Q: The target is a GyrI-like domain-containing protein from Actinomycetes: MSDAGAMTRPELTTITAVDTAVVRGVVPTSDLPSFFDRSFAALGAQMAHLGVTPTGPAFAYYSSAPGTVTHLEVGFPVDGRVEGGEQGGDVVASRLPGGRVATAVHQGGYEGLGQSWLRLLEWVAQQGLSPAPGYWEVYLTEPTPGGDPATHRTALYLHLPG

The starting minibinder is: NSSSEYEKLYEEVKEILYEAIQRGDIPEGIREVKEIFEEYDVDDEYGVSILFSAFFEVLDELR

A model of the two together, with the target as the first chain:
């Protein structure tokens, strides 16, 4: 239990900022599952109407804030800016940050994901580094009927200064 | 109430992280926070949110 979820060896790397199509939320942490469901339904419908195709897997980006609410963006990377999001649709144009990151891949179900995040943060501290605001998860695998959740892979990214 | 308990936990986490940063031993501070989360049976997802929020607040206060 204490070692739940396998995590690959963390790495330091530099990535390029990516344009995204997202739904933004400021929601109670207990409502996160409901928010994810509503957001991906909206993304599916609205991106199809806009003729926008994802260029990679879905993600959730968290901008840490105090309190019992979670500030996040859920969405997909896209090629270019999404039209019309600012005009009243739930889906808006945003961007995942570029620059230095610490990254690792969590293998296993979502119950173990938190422990992998704690291990990644601990590893970053052991490198003598302090995180910058912003951390995100990329859902590398899609659930399949009858699939084993233990085979799920989630990439973790922690933003670093510089 | 749950709001009051959240604030107490959050402040305890901040104090641990502040002291760890000041003594130059952040990894030990994170391990202490993990022990607190286990002791109080804090849900993993909730714990991650608390830890990151407290960490960034302490870093901002020290800037």
């Amino acid at each position: 239990m204490s070692d739940a979820g396998a995590m690959t060896r963390p790495e330091l790397t530099t990535i390029t900022a990516v344009d995204t199509a997202v739904v933004r939320g400021v929601v109670p942490t207990s409502d996160l599952p409901s928010f994810f469901d509503r957001s991906f339904a909206a993304l599916g419908a609205q991106m199809a109407h806009l003729g926008v195709t994802p260029t990679g897997p879905a993600f959730a980006y968290y901008s840490s804030a105090p309190g019992t609410v979670t500030h996040l963006e859920v969405g997909f990377p896209v090629d270019g800016r999404v039209e019309g999001g600012e005009q009243g649709g739930d889906v808006v144009a945003s961007r995942l940050p570029g620059g230095r990151v610490a990254t690792a891949v969590h293998q296993g179900g979502y119950e173990g994901l938190g422990q992998s995040w704690l291990r990644l943060l601990e590893w970053v501290a052991q490198q003598g580094l302090s995180p910058a605001p912003g951390y995100w998860e990329v859902y590398l695998t899609e659930p399949t009927p009858g699939g084993d959740p233990a085979t799920h892979r989630t990439a973790l990214y922690l933003h670093l200064p510089g | 109430n749950s709001s009051s308990e959240y604030e107490k936990l959050y402040e305890e986490v901040k104090e641990i992280l502040y002291e760890a940063i000041q003594r130059g031993d952040i990894p030990e501070g994170i391990r202490e926070v993990k022990e607190i989360f286990e002791e109080y049976d804090v849900d993993d997802e909730y714990g991650v949110s608390i830890l990151f929020s407290a960490f960034f607040e302490v870093l901002d206060e020290l800037r």

A: Every structure and change in binding described here is a computational prediction rather than an experimental observation.

Q: The first mutant has valine in place of both Leu51 and Phe52 on the binder's third helix. What do those residues touch?

A: Leu51 meets the target's Leu118 and Leu121, and Phe52 its Trp117, Leu121, Tyr135 and Leu158. Computed binding goes down, and no reliable pose emerges. Valines are probably too short to cover this hydrophobic patch, though the two effects cannot be separated.

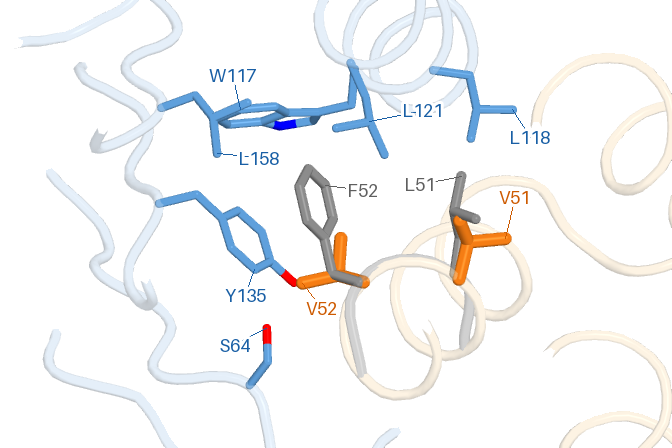
Valine in place of Leu51 and Phe52, overlaid on the template's pose near target Trp117, Leu118, Leu121 and Tyr135, with old side chains gray, new ones orange and target residues blue. Throughout, dashed lines are the polar contacts of just the one model drawn; the text counts only contacts that most of the models share.

Q: What about arginine in place of the binder's Ser53?

A: The serine hydrogen-bonds to the backbone of target Ala65. The substitution is predicted to be deleterious, leaving the binder's placement uncertain. Arginine may be too long to fit against that loop.

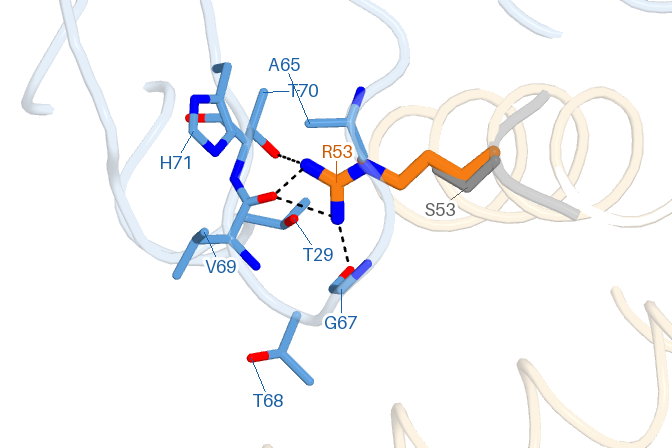
Arginine in place of Ser53, with target Thr29, Ala65 and Val69.

Q: And phenylalanine in place of the binder's Tyr46?

A: This third-helix tyrosine has no consistent contact with the target. The change is predicted to be neutral, so the template, the best design so far, stays. Phenylalanine touches target Thr29, and the hydroxyl seems dispensable here.

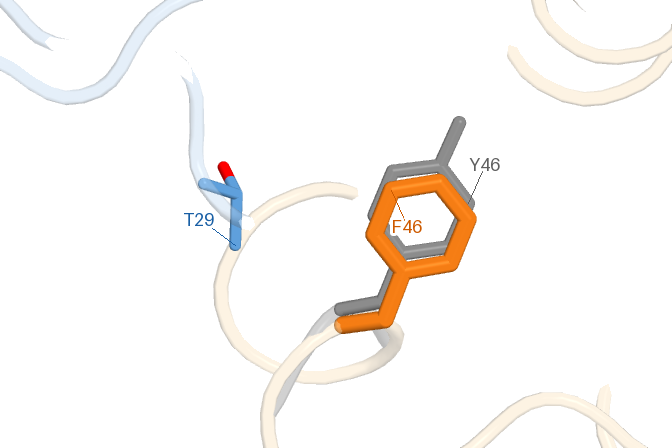
Phenylalanine in place of Tyr46, with target Thr29.

Q: How does valine in place of Tyr10 fare, on the binder's first helix?

A: Tyr10 rests against Pro66 in a target loop. The mutant comes out behind in the prediction, without a dependable pose. Aromatic rings stack well on proline, which valine probably cannot reach.

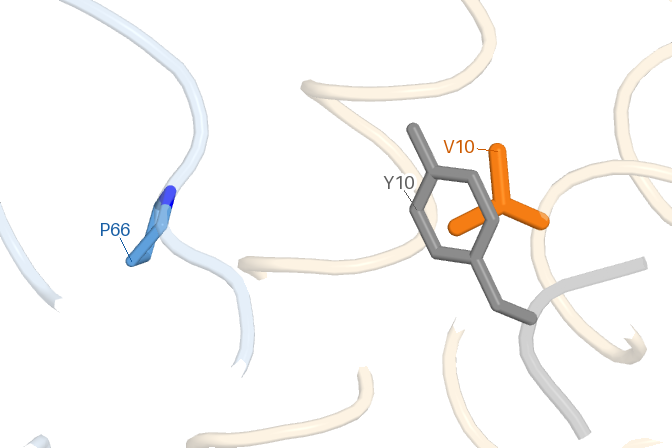
Valine in place of Tyr10, with target Pro66.

Q: What happens with asparagine in place of the binder's Asp44?

A: This third-helix aspartate touches target Gly114 and Gln115, hydrogen-bonding to the latter. Computed binding is essentially unchanged. Asparagine keeps only Gly114, while binder Tyr46 picks up target Thr29. Neither the charge nor that hydrogen bond appears essential.

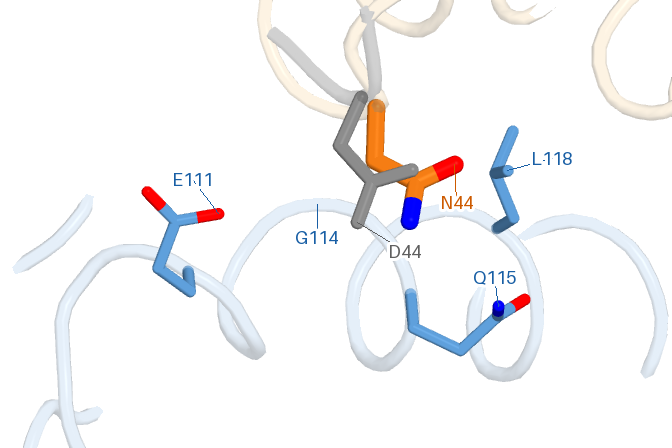
Asparagine in place of Asp44, with target Gly114 and Gln115.

Q: And histidine in place of Arg31, on the binder's second helix?

A: Arg31 forms a salt bridge with target Glu122. The mutant comes out level in the prediction and is not kept. Histidine makes no lasting contact, binder Tyr10 takes over target Gly67 from Tyr6, and Tyr46 reaches target Thr29. The bridge may contribute little, or these shifts may compensate.

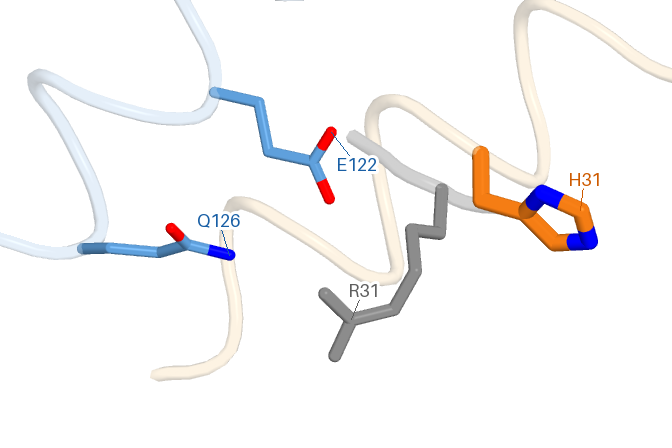
Histidine in place of Arg31, with target Glu122 and Gln126.

Q: What does isoleucine in place of the binder's Gly47 do?

A: This third-helix glycine has no regular target partner. Computed binding goes up sharply, and the mutant becomes the template. Isoleucine lies against target Gly114 and Leu118, probably filling a gap with nonpolar surface; replacing glycine may also steady the helix. Binder Phe37 now reaches target Leu118 and Asp44 reaches Glu111. Binder Tyr10 takes over Gly67 from Tyr6, and Val48 leaves Gly114.

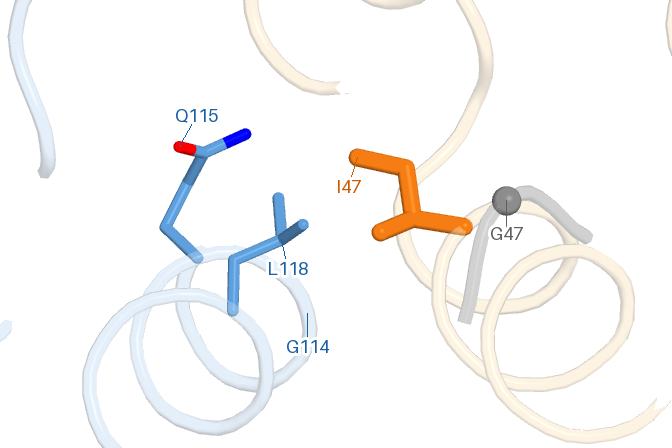
Isoleucine in place of Gly47, with target Gly114, Gln115 and Leu118.

Q: What about serine in place of the binder's Asp44?

A: In this template, the aspartate touches target Glu111, Gly112 and Gly114 and hydrogen-bonds to the Gly112 backbone. The modelled interface improves, and serine is carried forward. It still touches Glu111 and hydrogen-bonds to the backbone of Tyr110 and Gly114. Since asparagine made no difference on the earlier template, serine's compact hydroxyl may matter more than the loss of charge.

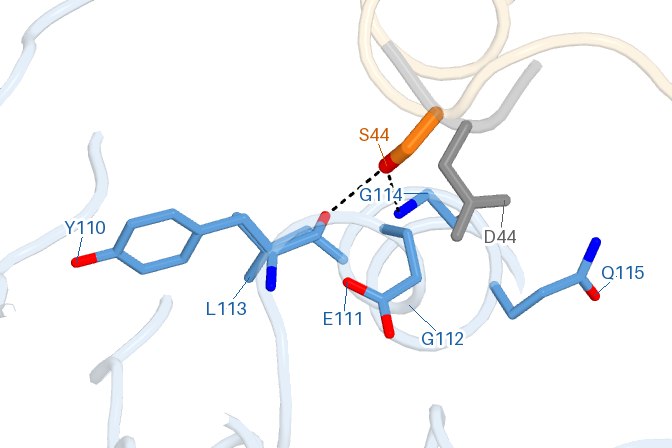
Serine in place of Asp44, with target Tyr110, Glu111 and Gly114.

Q: And phenylalanine in place of the binder's Leu51?

A: Leucine sits against target Leu118 and Leu121. The modelled interface deteriorates. Phenylalanine keeps both partners, but binder Phe55 loses target Leu121 and Tyr10 loses Gly67. The ring may nudge its neighbours out of position.

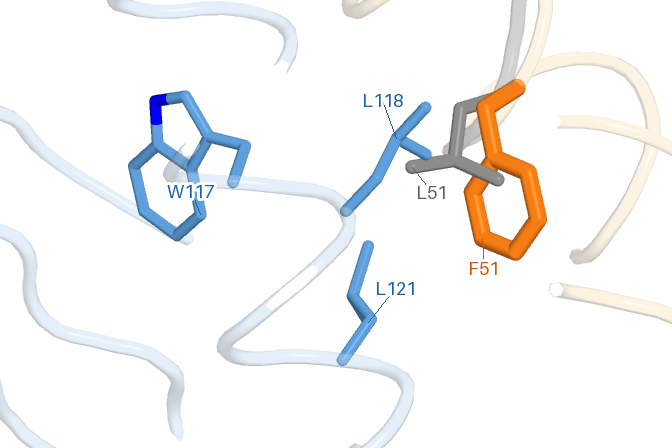
Phenylalanine in place of Leu51, with target Trp117, Leu118 and Leu121.

Q: How about glutamine in place of the binder's Ser3?

A: Ser3, early in the first helix, has no persistent target contact. The substitution is predicted to be neutral and is dropped. Glutamine finds no partner either, presumably being too far from the interface.

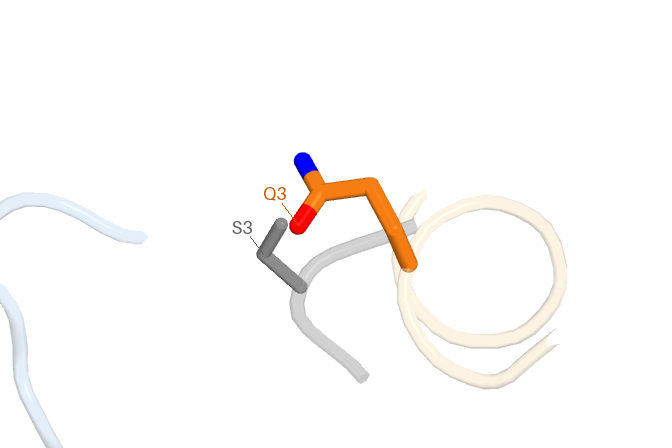
Glutamine in place of Ser3, with no target residue near enough to draw.

Q: What follows from tyrosine in place of both Phe52 and Phe56 in the binder?

A: Phe52 occupies the target's Trp117, Leu121, Tyr135 and Leu158 patch, while Phe56 meets its Ser64, Pro131, Ala132 and Pro133. Computed binding goes down steeply, with no trustworthy pose. Burying a hydroxyl without a partner is costly, which could explain it, but either ring or both could be responsible.

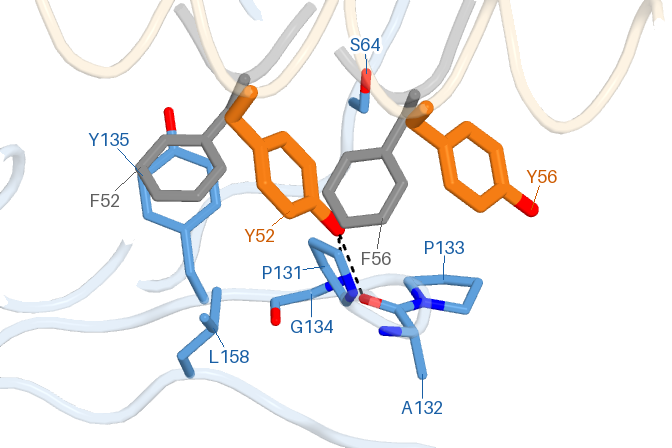
Tyrosine in place of Phe52 and Phe56, with target Ser64, Pro131, Pro133, Tyr135 and Leu158.

Q: And valine in place of the binder's Ile30?

A: From the second helix, Ile30 contacts target Leu121 and Glu122. The mutant comes out far behind in the prediction. Valine touches the same residues, so the contacts do not explain the drop. One carbon fewer might loosen packing at the interface or within the binder.

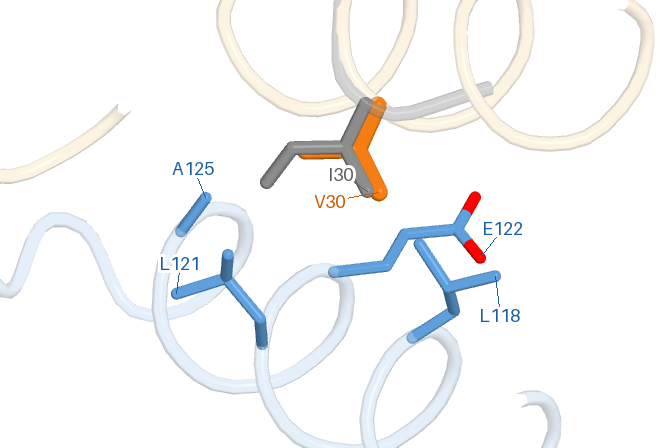
Valine in place of Ile30, with target Leu121 and Glu122.

Q: What about tryptophan in place of the binder's Phe55?

A: This third-helix ring spans target Leu121 and Pro131. The substitution is predicted to be deleterious. Tryptophan retains only Pro131, and binder Arg31 no longer lies against target Glu122. The larger ring probably cannot settle into the same space.

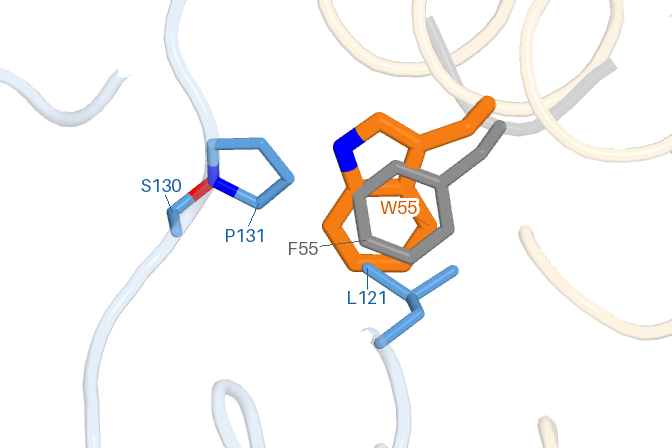
Tryptophan in place of Phe55, with target Leu121, Ser130 and Pro131.

Q: And lysine in place of the binder's Tyr46?

A: By now the tyrosine contacts target Thr29 and Ser30, hydrogen-bonding to the Ser30 backbone. Computed binding goes down. Lysine only grazes Thr29. As phenylalanine was tolerated earlier, the ring is probably what counts.

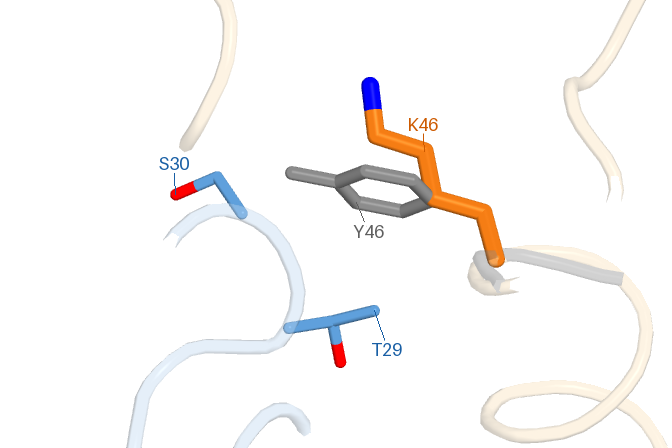
Lysine in place of Tyr46, with target Thr29 and Ser30.

Q: What happens with alanine in place of Lys34 and lysine in place of Ser49 in the binder?

A: Lys34, on the second helix, touches target Leu118; Ser49, on the third, hydrogen-bonds to target Thr29. The pair is predicted to be beneficial and joins the template. Ala34 still touches Leu118, while Lys49 hydrogen-bonds to the backbone of target Ala65 and Val69. Binder Ser44 trades its backbone bond with Tyr110 for one with Glu111, and Tyr10 loses Gly67. Lysine may anchor the loop, and alanine may suit a leucine neighbour, but neither can be credited alone.

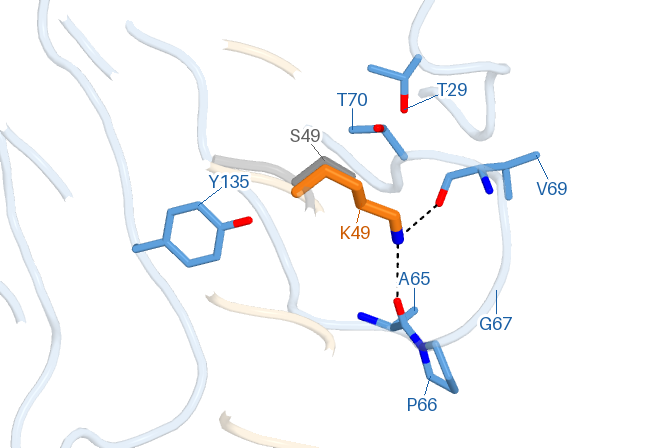
Lysine in place of Ser49, with target Thr29, Ala65 and Val69.

Q: And asparagine in place of the binder's Phe52?

A: The ring still contacts target Trp117, Leu121, Tyr135 and Leu158. The modelled interface deteriorates severely, and no convincing pose remains. A small polar amide likely leaves this hydrophobic patch unfilled, consistent with the losses in both double mutants that replaced Phe52.

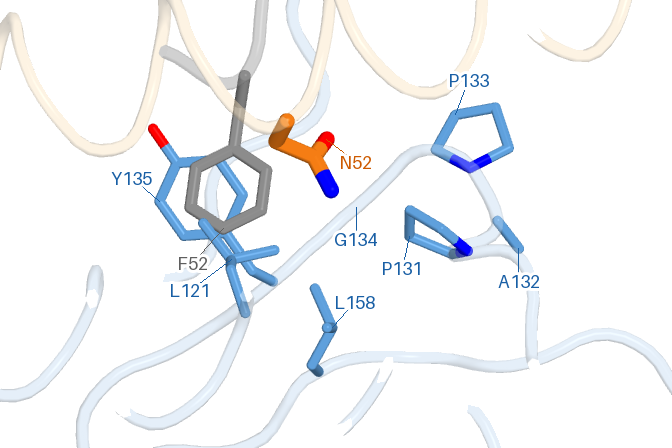
Asparagine in place of Phe52, with target Leu121, Tyr135 and Leu158.

Q: Which design is best overall?

A: The template carrying Ala34, Ser44, Ile47 and Lys49 comes out far ahead of the start in the prediction, with a confidently modelled interface: NSSSEYEKLYEEVKEILYEAIQRGDIPEGIREVAEIFEEYDVDSEYIVKILFSAFFEVLDELR

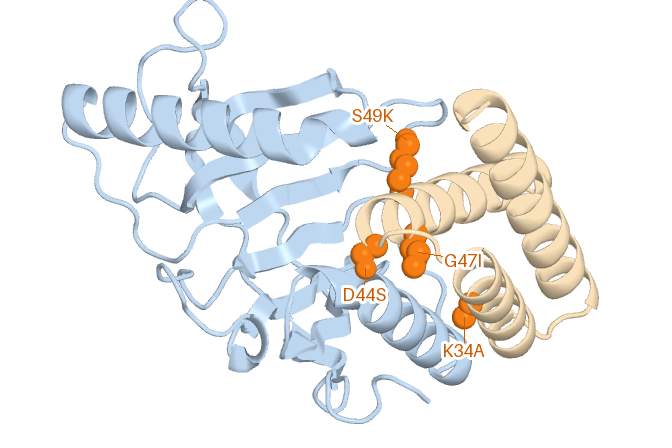
The final complex, with the target pale blue, the binder pale orange and side chains that differ from the start as orange spheres.

Q: What does this target want from a binder?

A: The predictions favor closely fitted hydrophobic side chains over the target's Trp117, Leu118, Leu121, Tyr135 and Leu158, and around its Pro131. On the binder, that means phenylalanine at 52 and 55, leucine at 51, and isoleucine at 30 and 47. Phe56 extends this surface, though it is never changed alone.

Around that core, they favor binder residues that hydrogen-bond to the target's backbone: serine at 44 and 53, and possibly lysine at 49, which arrives together with alanine at 34. Aromatic rings suit binder positions 10 and 46, although Tyr10 has no steady target contact in the final model. Positions 3 and 31 tolerate the substitutions tried.

The predictions argue against a small polar residue at binder position 52, bigger rings at 51 or 55, valine at 10 or 30, arginine at 53 and lysine at 46. Filling apparently empty space helps in the model, whereas resizing side chains already in the core does not.